# Substitutions in a nanobody against a DUF2187 domain-containing protein

An aspartate at the end of a threonine-rich strand marks this site on a DUF2187 domain-containing protein from Lactobacillaceae. The site also takes in neighbouring strands and a lysine-bearing C-terminal tail. All structures and outcomes here were computed, and experiments might show something different.

Target sequence: MDKENLNIGDIVTGKVNEDLESAFTGTVEKVYENSALVTITDFDAVDKANVSELNNKIVVNLKQLKAAKTK

Starting nanobody: EVQLQASGGGLVQPGGSLRLSCAASGITVSDYTMSWYRQAPGKQREVVATIPRDGGTYYQDSVEGRFTISRDMAKNTVYLQMNSLKPEDTAVYFCNALYTTDDFDQYWGQGTQVTVSS

Folding the sequences together gives this model.
């Protein structure tokens, strides 16, 4: 997704190539040029140890993020 | 149509307690990832607590040990029990419902004001 369409406080889902095995959900804390800092709040149990090690925070490339659609 | 009705806010002294309620209609709360967010004046919206369909409950570091998110399936309601309230907890609190499958849709409730002041 594009930087200009992403705001702090937005709810996103992401998938990364390393650190976590499954898709996760979280809240955008900071937006950078090509990535965002996401607070992870919902994740598969397989990733529990890694999420804890990351202190529920992960930097994710914007191309690997999808924003929740507000209804 | 989905509605999330947040209530329970108010004015309270430091050290006090409040219980926020988010009554849902049009959805079943156990099918959604339910969260409380807050936004103080001049600050960005932040996640306070999340109770997913399965897996572990999340709390922001600043509220862990003081706040408890829970749900009551019979009343289709999500709660935020807030104990040991501090002035820094002053904010508008919002309930959020997130559908984490196919459509990845979310719903917001109206905010409820929490003011912690001596």
């Amino acid at each position: 997704m594009d930087k200009e369409n992403l705001n702090i406080g937005d709810i996103v889902t992401g998938k990364v190539n390393e650190d976590l095995e499954s898709a996760f959900t979280g809240t955008v804390e900071k937006v950078y040029e090509n990535s965002a800092l996401v607070t992870i709040t919902d994740f598969d149990a397989v990733d529990k140890a890694n999420v804890s090690e990351l202190n529920n925070k992960i930097v994710v490339n914007l191309k690997q993020l999808k924003a929740a659609k507000t209804k | 149509e989905v509605q999330l009705q947040a209530s329970g806010g108010g004015l309270v002294q430091p050290g006090g307690s409040l219980r926020l309620s988010c009554a849902a209609s049009g959805i079943t709360v156990s099918d959604y990832t339910m969260s409380w967010y807050r936004q103080a004046p001049g600050k960005q919206r932040e996640v306070v607590a999340t109770i997913p369909r399965d897996g572990g409950t999340y709390y922001q570091d600043s509220v862990e040990g003081r706040f408890t998110i829970s749900r009551d399936m019979a009343k289709n309601t999500v709660y935020l029990q807030m104990n040991s309230l501090k002035p820094e907890d002053t904010a508008v609190y919002f309930c959020n419902a997130l559908y984490t499958t196919d459509d990845f849709d979310q719903y917001w409730g109206q905010g409820t004001q929490v003011t912690v002041s001596s």

Numbering runs sequentially along each chain rather than following an antibody scheme. All substitutions were in the binder.

At the start, the binder's T33 in CDR1 hydrogen-bonded to that aspartate, target D42, and CDR2 lay alongside. Framework Y37 and W108 rested on target I11, with Y37 also bonding to target T27. CDR3 followed the tail, target A68 to K71.

## Trial 1: P to F at position 52, Y to L at position 58

This CDR2 pair ranked far lower than the starting design. Binder P52 had rested against target D42, and Y58 against target T39, T41 and N56. The variant had no reliable pose, so the effects of replacing a rigid proline and removing an aromatic ring could not be separated.

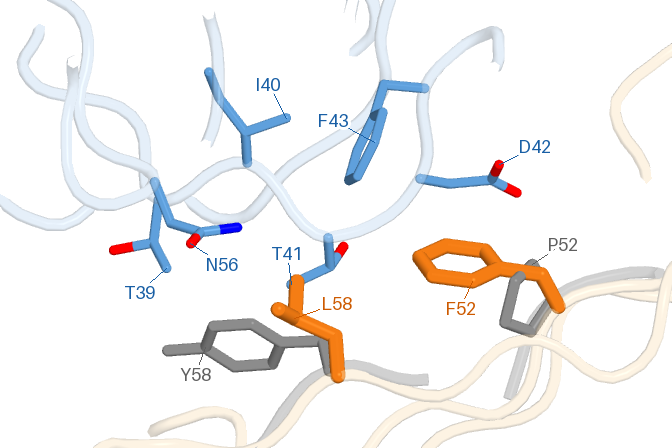
P to F at position 52 and Y to L at position 58, overlaid on the earlier pose near target T41, D42 and N56, with old side chains gray, new ones orange and target residues blue. In every panel, a dashed line is a polar contact in that particular model; the text counts only contacts that most of the models share.

## Trial 2: Q to N at position 106

Shortening this CDR3 amide was predicted to be severely damaging. Binder Q106 had touched target A68, hydrogen-bonded to T70 and paired its backbone with K69 and K71. Asparagine may have fallen short in this arrangement of the loop, but no dependable pose emerged to show it.

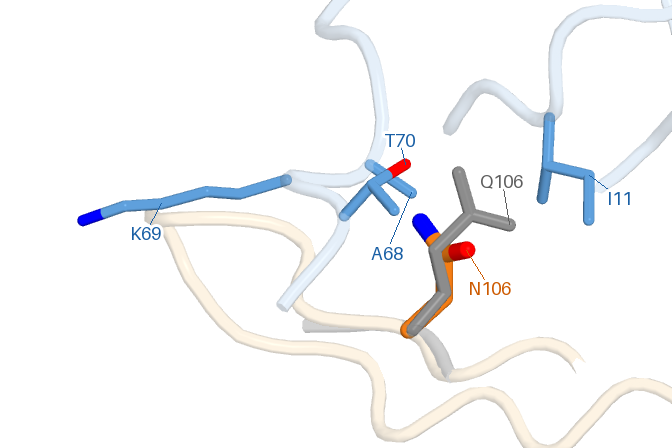
Q to N at position 106, overlaid on the earlier pose near target A68, K69 and T70.

## Trial 3: P to F at position 52, Y to L at position 58, Q to N at position 106

Together, the three substitutions were far inferior by the score. They disturbed both the CDR2 contacts around target T41 and the CDR3 contacts along the tail, and the binder could not be placed with confidence.

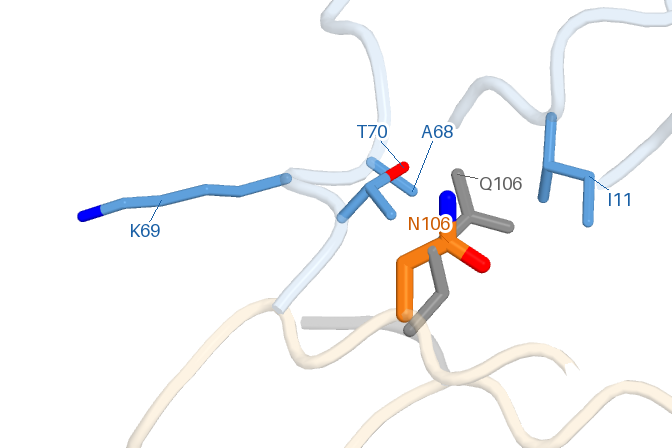
Q to N at position 106, overlaid on the earlier pose beside target I11 and A68 to T70.

## Trial 4: Y to L at position 58, Q to N at position 106

This pair also ranked far lower. Keeping binder P52 against target D42 did not restore a credible pose, and the starting design remained the running best.

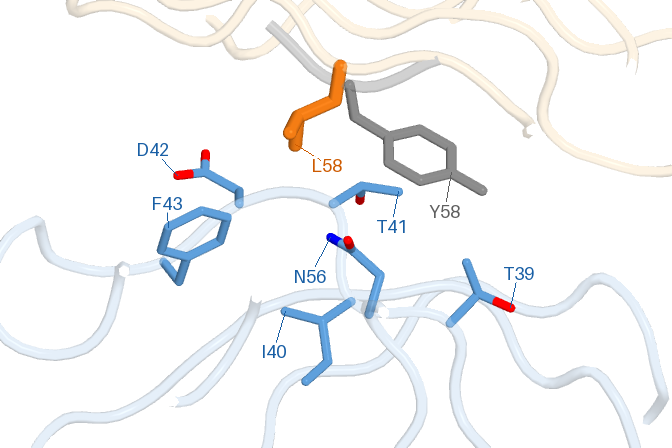
Y to L at position 58, overlaid on the earlier pose near target T39, T41 and N56.

## Trial 5: L to Y at position 98, T to S at position 100, D to P at position 102

These CDR3 substitutions were expected to reduce affinity sharply. Binder L98 had nestled against target I11 and T25, whereas T100 only grazed T25 and D42, and D102 had no lasting partner. Tyrosine may have crowded the strands, or proline bent the loop, but the uncertain pose left the cause open.

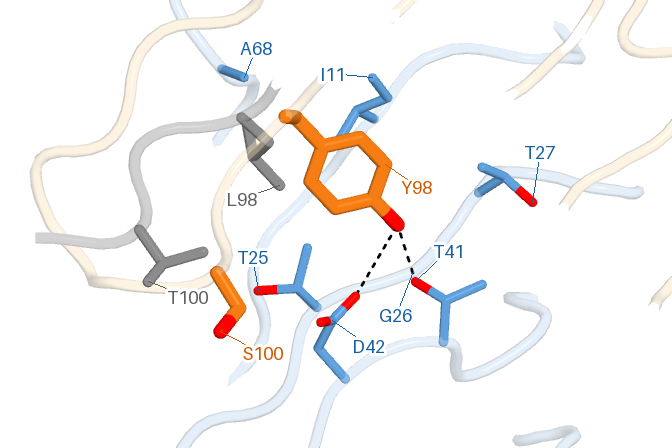
L to Y at position 98 and T to S at position 100, near target I11, T25 and D42.

## Trial 6: T to S at position 33, F to V at position 104

The two smaller side chains were predicted to be advantageous, and this design became the running best. In CDR1, S33 kept the hydrogen bond to target D42 and added one to the backbone of T41. In CDR3, F104 had spread over target V12, T13, T25 and K66 to A68, with a backbone bond to K69; V104 touched only T13 and A68.

Elsewhere, binder R53 gained a salt bridge to target D42 and P52 met target F43, while binder V47 and Y58 left target T41. Less bulk may have let the binder settle differently around the aspartate, though neither substitution could be credited alone.

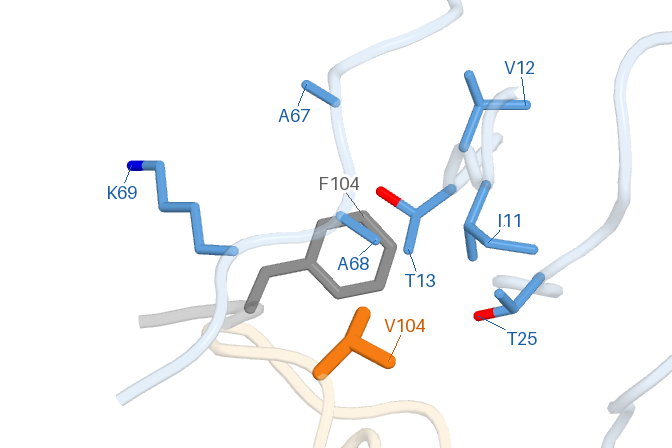
F to V at position 104, near target T13, T25 and A68.

## Trial 7: L to F at position 98

Phenylalanine here ranked far lower than the running best, and no trustworthy pose replaced the leucine's contacts with target I11 and T25. Both aromatic residues tried at this position had now fared badly, suggesting that this patch suited a branched aliphatic side chain better than a ring.

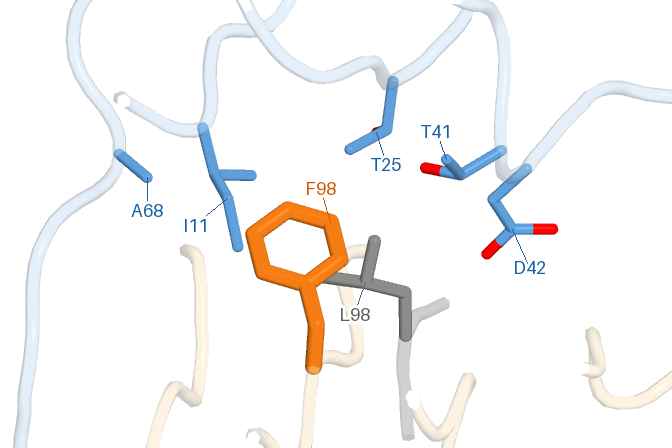
L to F at position 98, near target I11 and T25.

## Trial 8: S to R at position 33, R to M at position 53, D to K at position 54

This set was predicted to be heavily damaging. Binder S33 had bonded to target T41 and D42, R53 to D42 and the F43 backbone, and D54 had contacted A45 and K48. Methionine could not supply a salt bridge, arginine needed much more room than serine, and lysine put a positive charge near target K48. Without a settled pose, each remained only a possible cause.

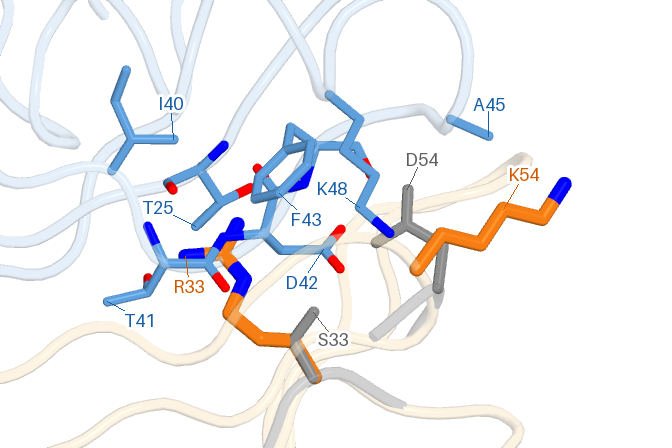
S to R at position 33 and D to K at position 54, overlaid on the earlier pose near target T41, D42 and K48.

## Trial 9: V to N at position 104

The asparagine variant was far inferior by the score and had no convincing pose. Binder V104 had lain against target T13 and A68, a small nonpolar contact that probably offered an amide little in return for shedding water.

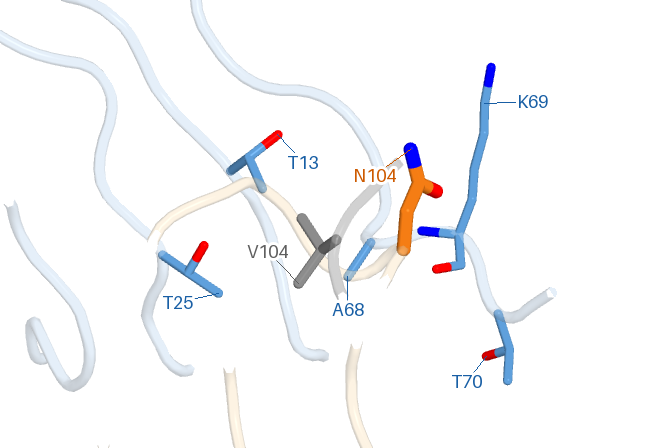
V to N at position 104, overlaid on the earlier pose near target T13 and A68.

## Trial 10: Y to L at position 58, D to E at position 105, Q to N at position 106

This combination was expected to enhance affinity and became the running best, with S33 and V104 retained. Binder Q106 had by now been touching only target I11. N106 instead engaged the tail, hydrogen-bonding to the A68 backbone, resting on T70 and pairing backbones with K71. Binder L58 kept target N56 but lost T39, and E105 just brushed target K71, where D105 had no longer held a partner.

Binder L98 also reached target D42 and W108 reached T70, although S33 lost its hydrogen bond to D42, and D54 its contact with A45 and backbone bond to K48. L58 and N106 had ranked far lower together in trial 4, so their effect evidently depended on S33, V104, E105 or some combination of them.

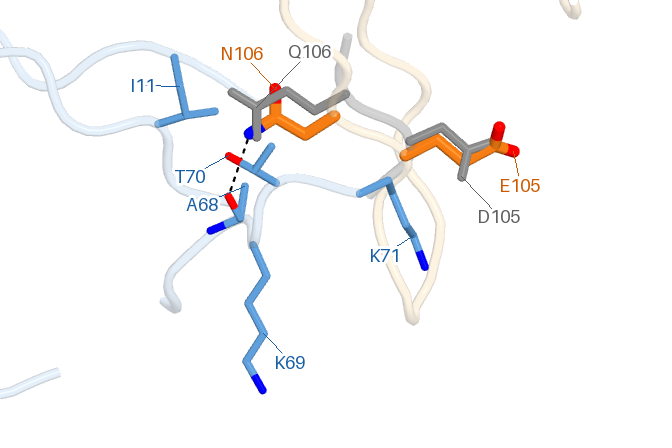
Q to N at position 106 and D to E at position 105, beside target A68 to K71.

## Trial 11: P to L at position 52, T to K at position 100, D to E at position 102

The variant ranked far lower than the running best. Binder T100 had come to lie against target A23 and F24, with hydrogen bonds to T25 and D42. K100 scarcely met D42, despite their opposite charges. Binder E102 lost the backbone bond that D102 had made to target K66, while L52 kept the contact with target F43.

Binder R53 also lost its bond to target F43, and L98 its contact with I11. Losing the short threonine's network was a plausible cause, though it was not tested alone.

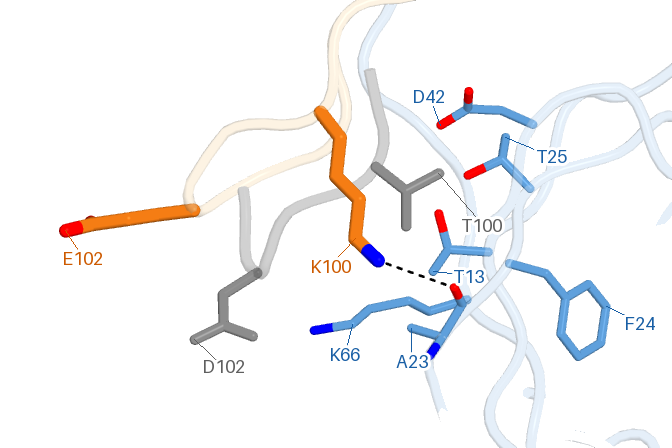
T to K at position 100 and D to E at position 102, near target T25, D42 and K66.

## Trial 12: D to Y at position 103

A large reduction in affinity was expected from this CDR3 substitution. Binder D103 had formed a salt bridge with target K71, which neutral tyrosine could not replace. That loss was a likely explanation, although the variant's pose was unresolved.

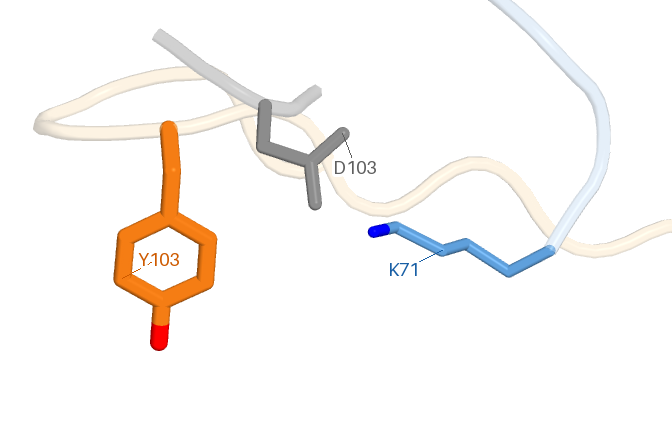
D to Y at position 103, overlaid on the earlier pose near target K71.

## Trial 13: P to F at position 52

Phenylalanine was superior by the score, and F52 joined the running best. Proline had touched only target F43, whereas the larger ring covered T41 as well. Binder V47 regained target T27, and D54 lost a packing contact with target K48. The broader nonpolar contact probably helped. The same substitution had been part of far lower-ranked designs in trials 1 and 3, which lacked S33, V104 and E105.

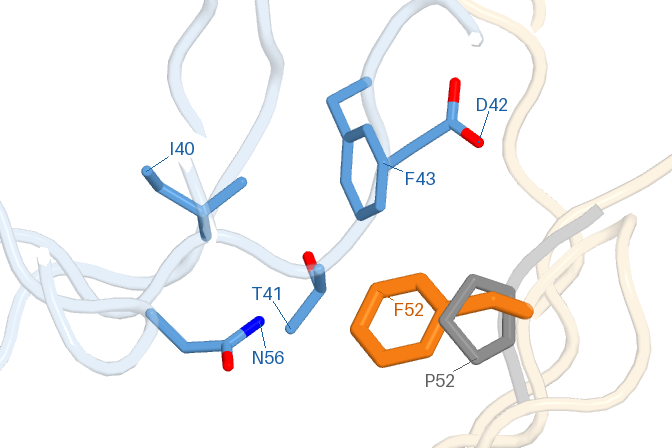
P to F at position 52, near target T41, D42 and F43.

## Trial 14: N to D at position 106

Exchanging the amide for an acid was predicted to be strongly damaging. Binder N106 had engaged target A68, T70 and K71, but D106 only leaned on K69, and the salt bridge from binder D103 to target K71 disappeared. Aspartate has nearly the same shape as asparagine but no side-chain hydrogen-bond donor, which may explain why it let go of the A68 backbone.

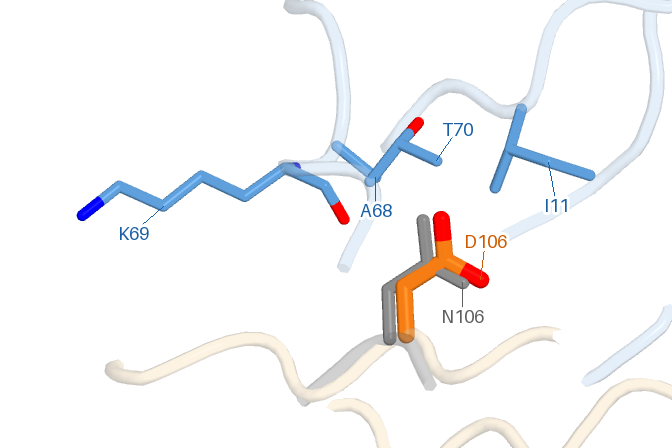
N to D at position 106, beside target A68, K69 and T70.

## Trial 15: V to F at position 104

Restoring the original phenylalanine ranked far lower and left the pose in doubt. Binder V104 had been making only a modest contact with target A68. The ring had made extensive contacts in the starting design, but it apparently no longer fitted the rearranged interface.

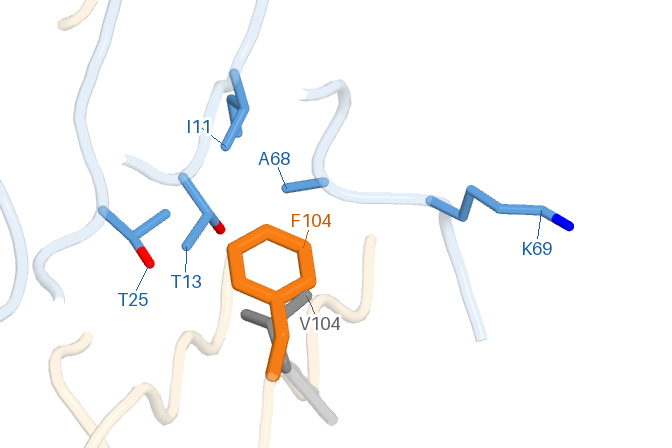
V to F at position 104, overlaid on the earlier pose near target T13, T25 and A68.

## Trial 16: T to D at position 50, R to N at position 53

This CDR2 pair was expected to reduce affinity greatly. Binder T50 had only skimmed target T41, but R53 had held both D42 and the F43 backbone. Removing a positive charge and adding a negative one near the target's aspartate probably worked against binding, though no firm pose confirmed this.

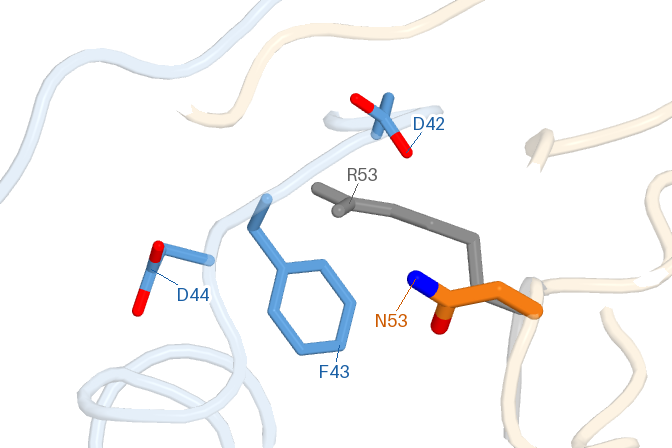
R to N at position 53, overlaid on the earlier pose near target D42, F43 and D44.

## Trial 17: N to Q at position 106

The return to glutamine ranked lower, though less severely than aspartate had. Binder Q106 kept the bonds to the backbones of target A68 and K71 but touched I11 in place of T70. Binder F52 gained target D42, while L98 lost I11, W108 lost T70 and D103 lost its salt bridge to K71. In this setting, the longer amide seemed to unsettle its neighbours.

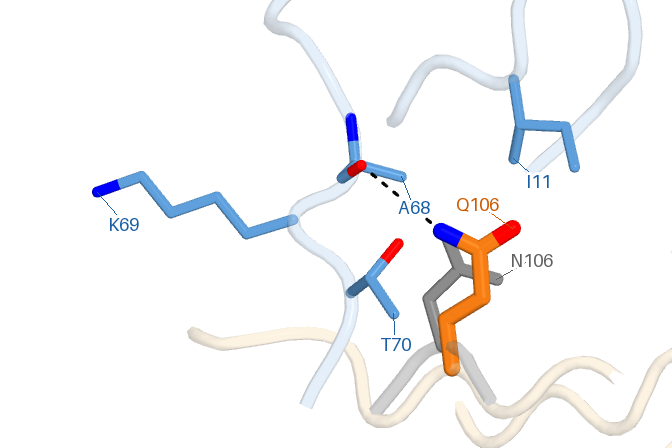
N to Q at position 106, near target I11, A68 and T70.

## Trial 18: S to E at position 33, T to Q at position 50

These longer side chains were far inferior by the score, with no reliable pose. Binder S33 had bonded to the target T41 backbone and sat against D42, so glutamate would have brought bulk and a like charge beside the aspartate. Glutamine might also have crowded T41, which binder T50 had touched only lightly.

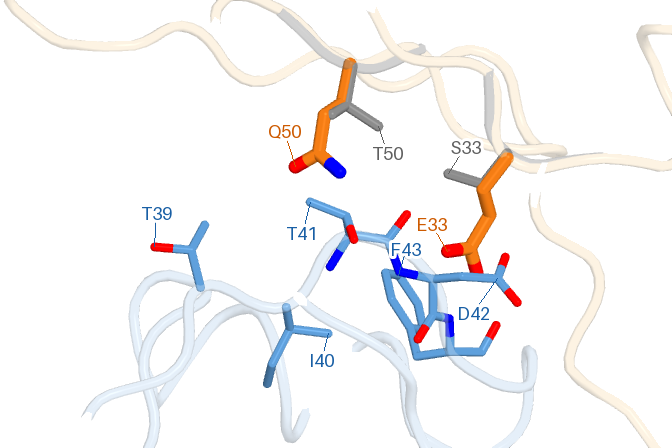
S to E at position 33 and T to Q at position 50, overlaid on the earlier pose near target T41 and D42.

## The resulting design

The design from trial 13 was the best overall. It carried S33, F52, L58, V104, E105 and N106, ranked far higher than the start and had a confidently predicted interface.

Final nanobody: EVQLQASGGGLVQPGGSLRLSCAASGITVSDYSMSWYRQAPGKQREVVATIFRDGGTLYQDSVEGRFTISRDMAKNTVYLQMNSLKPEDTAVYFCNALYTTDDVENYWGQGTQVTVSS

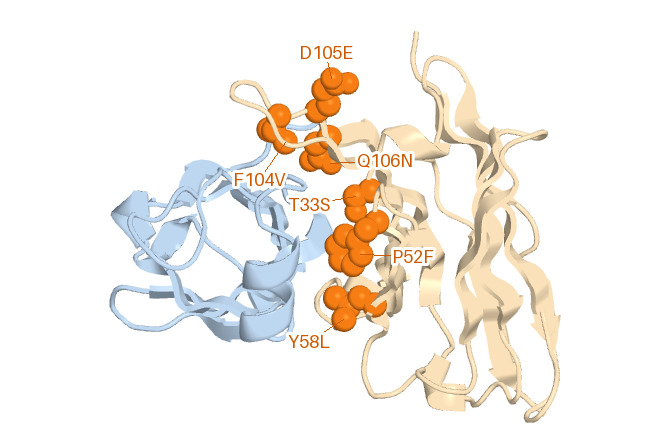
The whole final complex, with the target pale blue, the binder pale orange and side chains that differ from the start as orange spheres.

## What this target wants from a binder

Around target D42, the predictions favored small hydroxyl residues at binder positions 33 and 100, arginine at 53 for a salt bridge, and phenylalanine at 52 over target T41 and F43. Binder D54 paired with target K48. Designs with long charged residues at 33 or 100, larger or acidic residues at 50, or no R53 ranked far lower, although all carried several substitutions.

On the strands, the predictions favored leucine over an aromatic ring at binder position 98, against target I11 and T25. Framework Y37 and W108 also covered I11, and Q44, R45 and V47 met target I8, G9 and T27, but none of these binder residues was varied.

Along the tail, the predictions favored an acid at binder position 103 for target K71, a small nonpolar valine at 104 against A68, and the short neutral amide of asparagine at 106. Tyrosine at 103, asparagine or phenylalanine at 104, and aspartate or glutamine at 106 were disfavored. These preferences depended on context: F52, L58 and N106 appeared in higher-ranked designs only once S33, V104 and E105 were present.